# Tuning a nanobody against a Sphingomonas DUF2147 protein

The target is a DUF2147 domain-containing protein from Sphingomonas, and the sequence used here may be just one domain of it. The site spans several strands and the loops beside them, mixing hydrophobic side chains with a few charged ones.

Target sequence: MIDVILTLLAAAQAAAPVAAPTTIEGQWHNLTNSVEVRIGPCGKALCGWATRASPEAEAAAKNGGTSELVGTMLLRDMTPAGKNRWTGTLFVPDRDITVWASVALADPGTITMRGCLVPNFICKSQTWKRR

Starting nanobody: QVQLQESGGGLVQAGGSLRLSCATSTHIFDLDWVAWFRQAPGKEREFVAVLRLDDGATDYANSVKNRFTISRDNAKNTVYLQMNSLKPEDTAVYYCAAEPDDSSAAFPFSGINWGQGTQVTVSS

Folding the sequences together gives this model.
Amino acid sequence: MIDVILTLLAAAQAAAPVAAPTTIEGQWHNLTNSVEVRIGPCGKALCGWATRASPEAEAAAKNGGTSELVGTMLLRDMTPAGKNRWTGTLFVPDRDITVWASVALADPGTITMRGCLVPNFICKSQTWKRR
Amino acid sequence: QVQLQESGGGLVQAGGSLRLSCATSTHIFDLDWVAWFRQAPGKEREFVAVLRLDDGATDYANSVKNRFTISRDNAKNTVYLQMNSLKPEDTAVYYCAAEPDDSSAAFPFSGINWGQGTQVTVSS
Repeated sequence: MIDVILTLLAAAQAAAPVAAPTTIEGQWHNLTNSVEVRIGPCGKALCGWATRASPEAEAAAKNGGTSELVGTMLLRDMTPAGKNRWTGTLFVPDRDITVWASVALADPGTITMRGCLVPNFICKSQTWKRR
Repeated sequence: QVQLQESGGGLVQAGGSLRLSCATSTHIFDLDWVAWFRQAPGKEREFVAVLRLDDGATDYANSVKNRFTISRDNAKNTVYLQMNSLKPEDTAVYYCAAEPDDSSAAFPFSGINWGQGTQVTVSS
């Protein structure tokens, strides 16, 4: 006699410790629509890869030593750093440099991507929109 | 494309002073910032000092605070690094870097240009 107990598991799925990644995970483009980035898991962090680029962005990256911009990891090791904020590093392919980076979720469809050459002093910010 | 030319490096005794110059090919107010970096043999290039040109604010690496001063001469389109109380660990190639006031590039910091560098050697 097989004793089959049908257990209804109503599992309350708590957001994973890196569930904040689901708030910036996805496809994003800059305002000029010259680059698209997919943000998604990379180990225990988030990373961002170029998924589309304009001819001008590809040429700039090639001049900096990145021959294939699409597929290149631009955002690296992004981890939670407060409410709606992630920090890590940004690879700048046309200058072949890596800078300190933060991403802030302004609303579900908008992020501010910030890169700093000199922390808290020489920074650039860009608004990116969800695709 | 802004071009940068450093000068003023050389050999100096510990405790001495040098002034480096960074001449820019453009009017200095066409730049967002001018900075000094340095690279010692076998080490990564490190930040030294920065001047933000819109508000005149400055910042320094902790290792050089109160010894180094960044300044500008607008008429000469030149940024200076006054280096006082020099130590052997200040020995490096010093580079200036600048970025034009331009927000149109696909990537941040696309406008950074580096000088060729000037050697500073501090003997004990």

Residues are numbered sequentially along each chain, not by an antibody scheme. Every structure and every change in binding here comes from computation, with nothing measured at the bench. Each variant is built from, and compared with, the best design so far, called the parent. Mutations are always in the nanobody.

## Phe107Leu

Phe107, in CDR3, rests against the target's Ala57, Leu69, Pro93 and Asp94. Per the model, Phe107Leu probably boosts affinity, and this variant becomes the parent.

Leucine finds different target neighbors: Leu74, Val92 and Trp128. The gain may come from settling into this wholly hydrophobic patch, though the nanobody's Val50, Arg52 and Glu99 also add contacts.

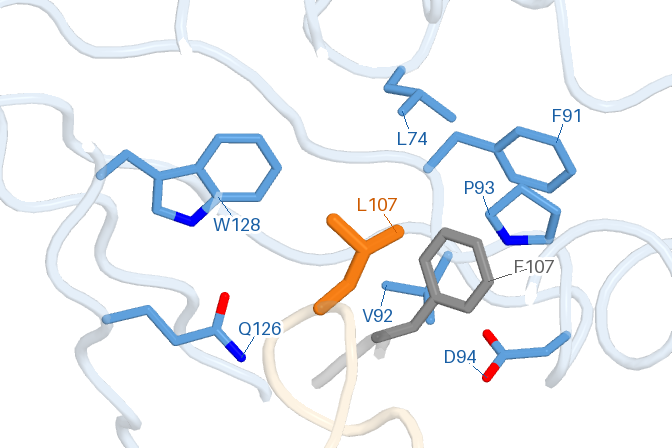
Phe107Leu near the target's Leu74, Val92 and Trp128, with the old side chain gray, the new one orange and target residues blue. The close-ups each come from a single predicted structure, whose polar contacts are dashed; the text goes by what most predictions agree on, which may be fewer bonds.

## Trp33Phe

Trp33, in CDR1, lies against the target's Leu117 and Ile122. So here's the deal with the Trp33Phe variant: it is predicted to bind better, and it takes over as parent.

Phenylalanine touches the same residues, so the contacts alone don't explain the gain. A smaller ring with no polar NH may simply suit these aliphatic side chains better.

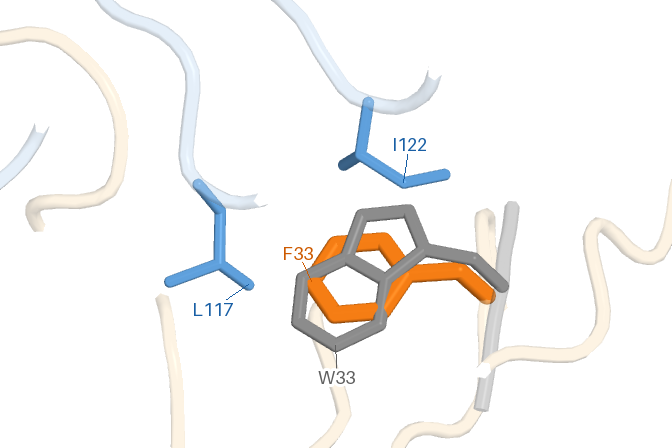
Trp33Phe beside the target's Leu117 and Ile122.

## Ser110His

Ser110, in CDR3, hydrogen-bonds to the target's Asp94 and, through its backbone, to Arg95. Here's the takeaway for Ser110His: predicted binding deteriorates, so serine stays.

Histidine keeps both bonds and also leans against Asp94, while the nanobody's Ala106 gains a backbone bond to the target's Gln126. Nothing here accounts for the drop, although the ring may be awkward to fit so close to the target's loop.

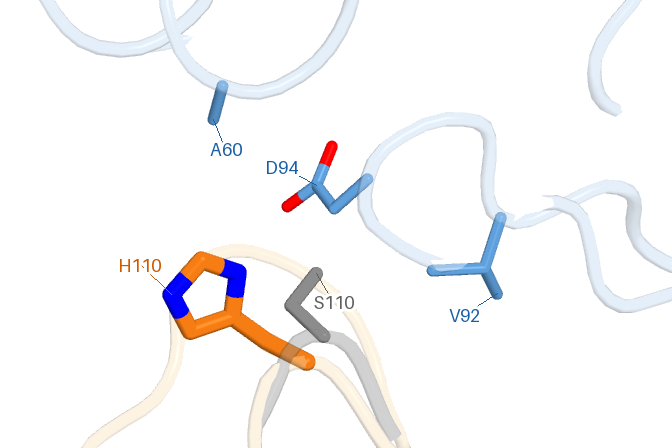
Ser110His with the target's Ala60, Val92 and Asp94.

## Asp59Val + Gly111Glu

Asp59, in CDR2, touches the target's Phe121, while Gly111, in CDR3, only grazes Arg95. The expected effect of changing both is a looser hold on the target, and neither mutation is kept.

Val59 reaches the target's Val118 as well as Phe121, but Glu111 forms no salt bridge with Arg95. Despite new hydrogen bonds elsewhere, the nanobody loses those from Arg52 to the target's Phe121 backbone and from Ser110 to Asp94. The blame can't be assigned to either mutation alone.

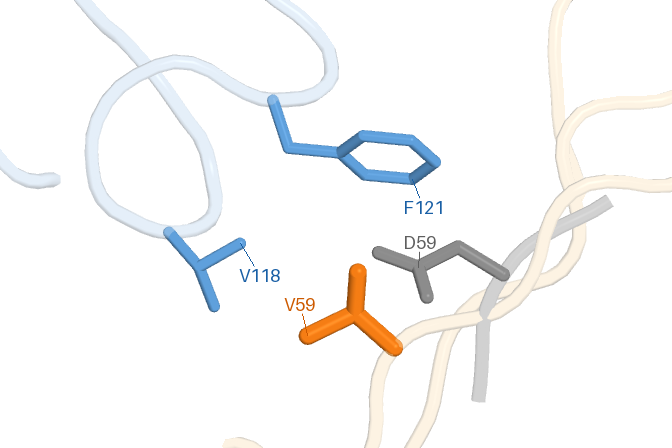
Asp59Val beside the target's Val118 and Phe121.

## Phe33Asn

The parent's Phe33 covers the target's Leu117 and Ile122. Following Phe33Asn, the modelled complex shows severely impaired binding, and phenylalanine remains.

Asparagine still reaches Ile122 but lets go of Leu117. A short, polar amide is probably a poor cover for two greasy side chains, which offer it no hydrogen-bonding partner.

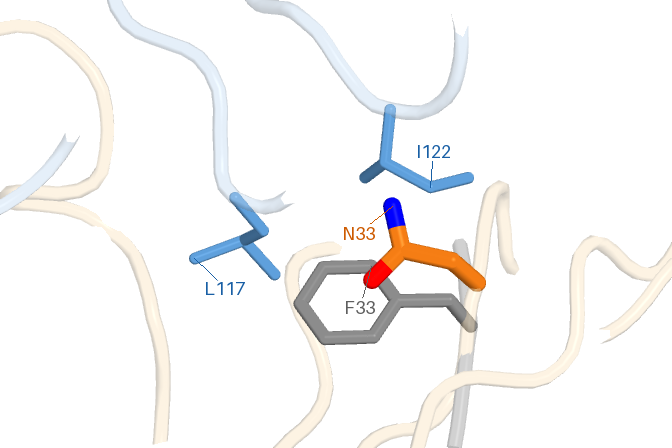
Phe33Asn with the target's Leu117 and Ile122.

## Pro108Asn

In this parent, CDR3's Pro108 nestles against the target's Leu90, Gly115 and Gln126. Under Pro108Asn, predicted affinity moves sharply downward, and the mutation is dropped.

Asparagine merely brushes the target's Val92, Asp94 and Lys124. The damage spreads, with the nanobody's Asp32 losing a salt bridge to Lys124, and its Phe37 and Arg52 each losing a contact. Proline likely supplies both a nonpolar surface and a backbone restraint that shapes the loop.

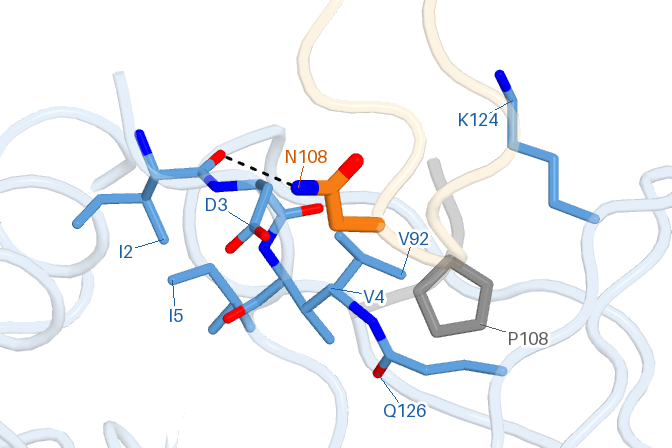
Pro108Asn with the target's Val92, Lys124, Gln126 and residues Ile2 to Ile5.

## Val50Phe + Ala106Thr

Val50, in CDR2, touches the target's Val118, Phe121 and Ile122, and Ala106, in CDR3, makes a backbone hydrogen bond to Asn30. Per the model, the pair probably raises affinity, and both mutations enter the parent.

Thr106 keeps the bond and adds contact with the target's Val35. Phe50 sits against Phe121 and Ile122, and the nanobody's side chains around it trade roles: Arg52 lets go of those two residues, framework Phe47 picks them up, and framework Phe37 reaches Val118. An aromatic cluster plausibly suits this hydrophobic loop, but this variant can't divide the credit between the mutations.

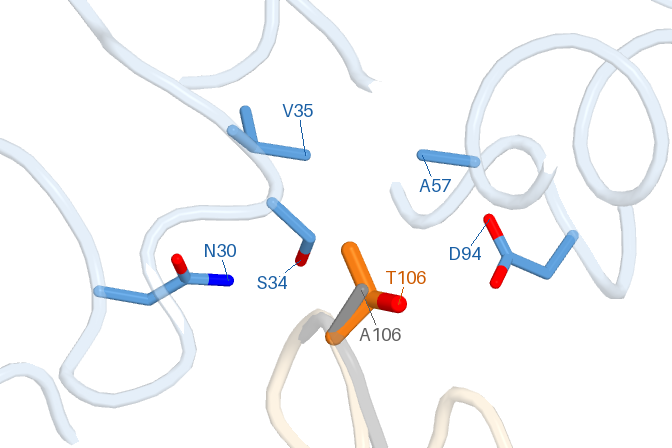
Ala106Thr near the target's Asn30, Ser34 and Val35.

## Phe33Leu + Ile112Gln

Phe33 contacts the target's Leu117 and Ile122. Ile112, in CDR3, lies against Arg95 and Leu117 and bonds to Arg95 through its backbone. The deal with this variant is that it is predicted to bind far worse, so the parent stands.

The model cannot place it on the target with any confidence, leaving no new contacts to interpret. Both mutations alter the hydrophobic cover over Leu117, which may be the trouble, but either one could be responsible.

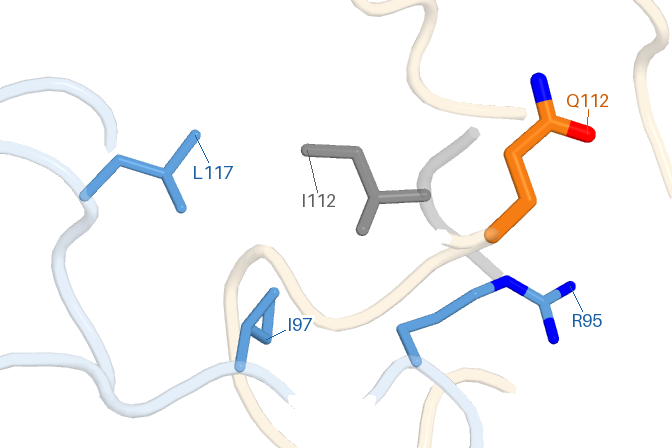
Ile112Gln, laid onto the parent's pose, with the target's Arg95, Ile97 and Leu117.

## Phe50Val

Phe50 rests against the target's Phe121 and Ile122, and this mutation restores valine while keeping Thr106. The takeaway for Phe50Val is that computed binding declines, so Phe50 stays.

The earlier arrangement returns. Val50 touches the target's Val118, Phe121 and Ile122, the nanobody's Arg52 re-engages, and Phe37 and Phe47 give up their added contacts. This isolates a benefit from Phe50: the aromatic cluster appears to be worth more than Arg52's contacts, hydrogen bond included.

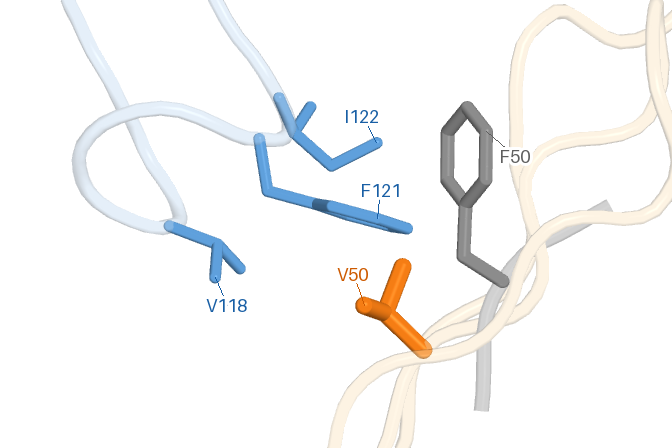
Phe50Val beside the target's Val118, Phe121 and Ile122.

## Pro108Asp

Pro108 now sits among the target's Leu90, Met113, Lys124 and Gln126. Swapping it for aspartate makes the predicted hold on the target much looser, and proline is retained.

No trustworthy binding arrangement emerges. Although the nearby Lys124 might seem to invite an acid, a charge beside Leu90 and Met113 is probably costly to bury. Like asparagine, aspartate also lacks proline's rigidity.

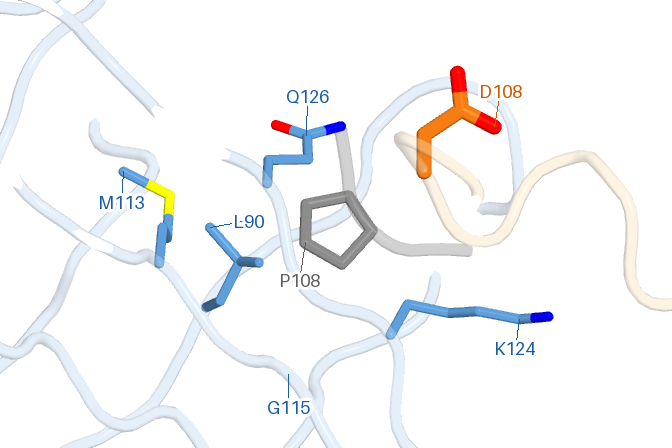
Pro108Asp among the target's Leu90, Met113, Gly115, Lys124 and Gln126.

## Ile112Leu

Ile112 leans on the target's Arg95 and Leu117, with a backbone bond to Arg95. Following Ile112Leu, the complex shows essentially unchanged predicted binding, and the parent keeps isoleucine.

Leucine preserves the bond and the Leu117 contact, though it no longer leans on Arg95. Those two interactions may be what counts here, and either isomer can supply them.

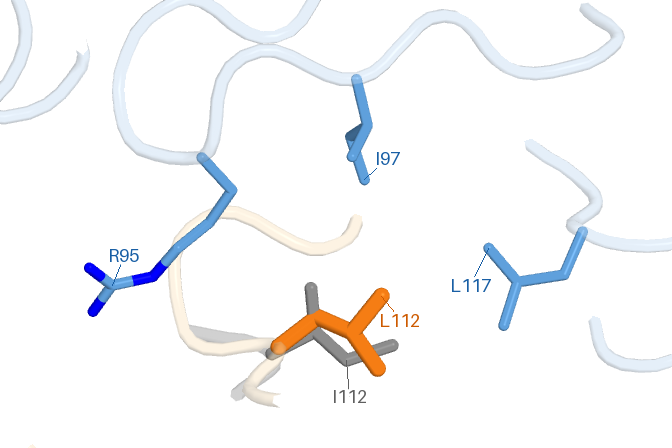
Ile112Leu with the target's Arg95, Ile97 and Leu117.

## Leu107Tyr

In the current parent, Leu107 touches the target's Val92 and Trp128. Under Leu107Tyr, modelled affinity hardly moves, and leucine stays.

Tyrosine spreads over the target's Val35, Leu74, Val92, Pro93 and Asp94 and adds a backbone bond to Gln126. However, it leaves Trp128, and the nanobody's Ser110 loses its bond to Asp94, so gains and losses may cancel. An aromatic ring can evidently fit here, which means size alone is unlikely to explain leucine's earlier edge over phenylalanine.

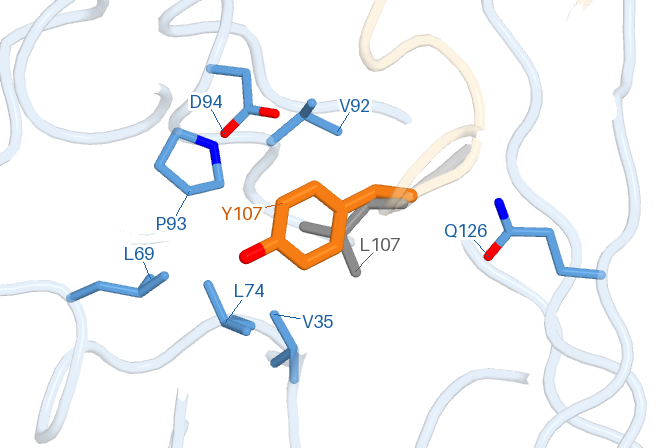
Leu107Tyr among the target's Val35, Leu74, Val92, Pro93 and Asp94.

## Ser110Gly

Ser110 sits against the target's Asp94 and hydrogen-bonds to both it and Arg95. Per the model, Ser110Gly probably lowers affinity, and it is set aside.

Glycine only skims the target's Val92, Asp94 and Arg95, losing both bonds. Neighboring contacts shift too, with the nanobody's Thr106 trading its bond to Asn30 for one to Gln126. Since histidine also falls short, serine seems to offer a useful compromise: compact, polar and less flexible than glycine.

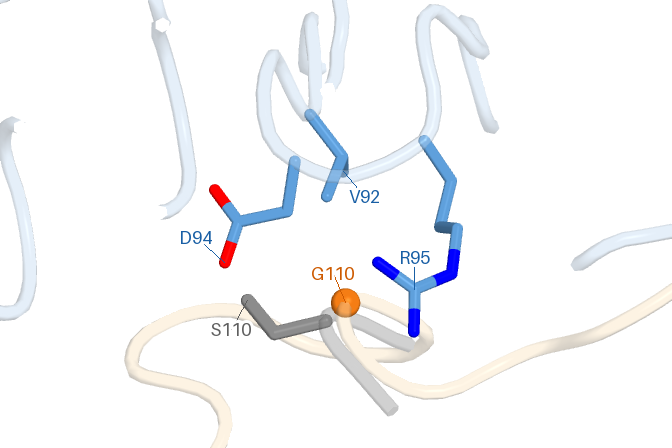
Ser110Gly with the target's Val92, Asp94 and Arg95.

## Glu99Asp + Asp101Asn

Both positions are in CDR3, where Glu99 forms a salt bridge with the target's Lys124 and Asp101 has no lasting target contact. This variant is expected to bind about the same, and it does not replace the parent.

Asp99 keeps the salt bridge, Asn101 stays clear of the target, and the nanobody's Pro100 gains a backbone bond to Lys124. The flexible lysine can probably meet an acid of either length.

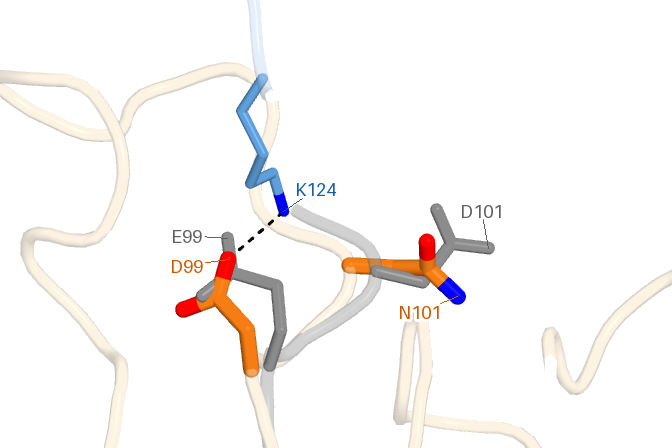
Glu99Asp + Asp101Asn with the target's Lys124.

## Leu107Ile

Leu107's partners on the target are Val92 and Trp128. Here's the takeaway for Leu107Ile: predicted binding holds steady, and the parent is unchanged.

Isoleucine touches the same pair, suggesting that this patch is indifferent to where the side chain branches. As with tyrosine, the nanobody's Phe109 gains contact with the target's Val99 and Ser110 loses its bond to Asp94, so that bond alone seems dispensable.

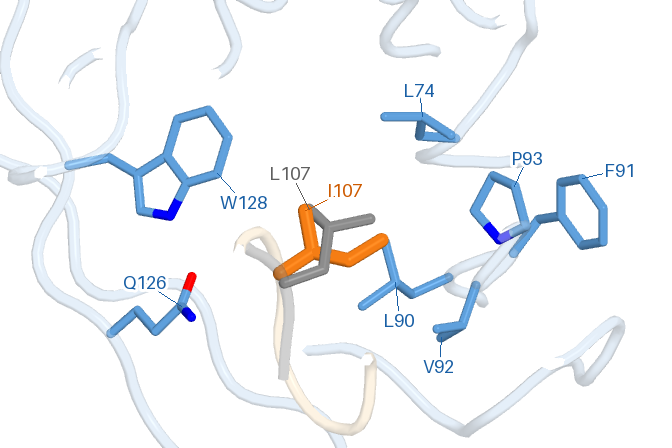
Leu107Ile near the target's Leu74, Val92 and Trp128.

## Gly111Tyr

Gly111 makes only glancing contact with the target's Arg95. With tyrosine in its place, the computed hold on the target is much looser, and glycine stays.

Tyr111 reaches the target's Lys124, but the nanobody's Leu107 comes off Val92 and Ser110 no longer rests against Asp94. Glycine may provide room, or a backbone conformation, that CDR3 needs. That would also fit the weaker prediction for the variant containing Gly111Glu.

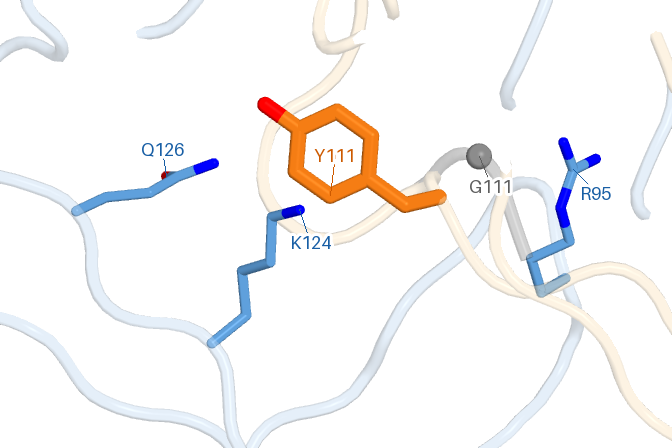
Gly111Tyr with the target's Arg95, Lys124 and Gln126.

## The best design

The best design overall is Trp33Phe + Val50Phe + Ala106Thr + Phe107Leu. It is predicted to bind far better than the starting nanobody, with a confidently modelled interface.

Final sequence: QVQLQESGGGLVQAGGSLRLSCATSTHIFDLDFVAWFRQAPGKEREFVAFLRLDDGATDYANSVKNRFTISRDNAKNTVYLQMNSLKPEDTAVYYCAAEPDDSSATLPFSGINWGQGTQVTVSS

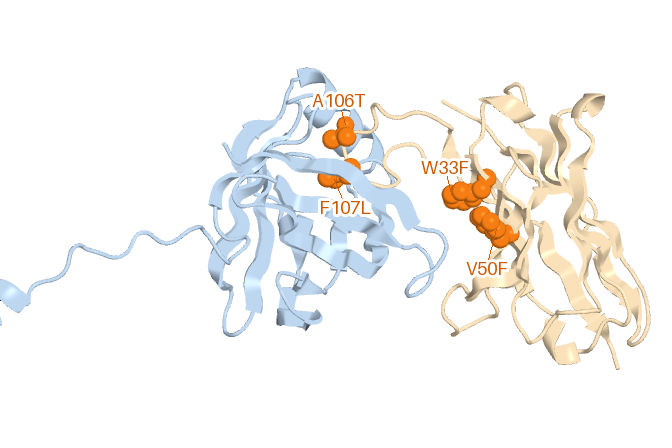
The final complex, with the target pale blue, the nanobody pale orange and the side chains that differ from the start as orange spheres.

## What this target wants

The predictions favor aromatic cover for the target's hydrophobic loop of Leu117, Val118, Phe121 and Ile122. Phenylalanines at nanobody positions 33 and 50 provide it, together with framework Phe37 and Phe47. Position 33 prefers phenylalanine to tryptophan and fares badly with asparagine.

CDR3 carries most of the remaining interface. The predictions favor a largely hydrophobic residue at 107 against the target's Val92, with leucine, isoleucine and tyrosine about equal, followed by proline at 108. Phe109, never mutated here, lies along the target's Gly115 to Leu117, Cys123 and Lys124. Serine at 110, glycine at 111 and isoleucine or leucine at 112 hold the loop beside the target's Asp94 and Arg95. Thr106 touches Val35, though its own benefit is unproven. Nanobody Asp32 and an acid of either length at 99 pair with the target's Lys124.

The modelled results argue against polar replacements at 33 and 108, bulk at 111, and either enlarging or removing the side chain at 110. They also warn against choosing a mutation just because it adds contacts: on this target, how the whole loop sits appears to matter more.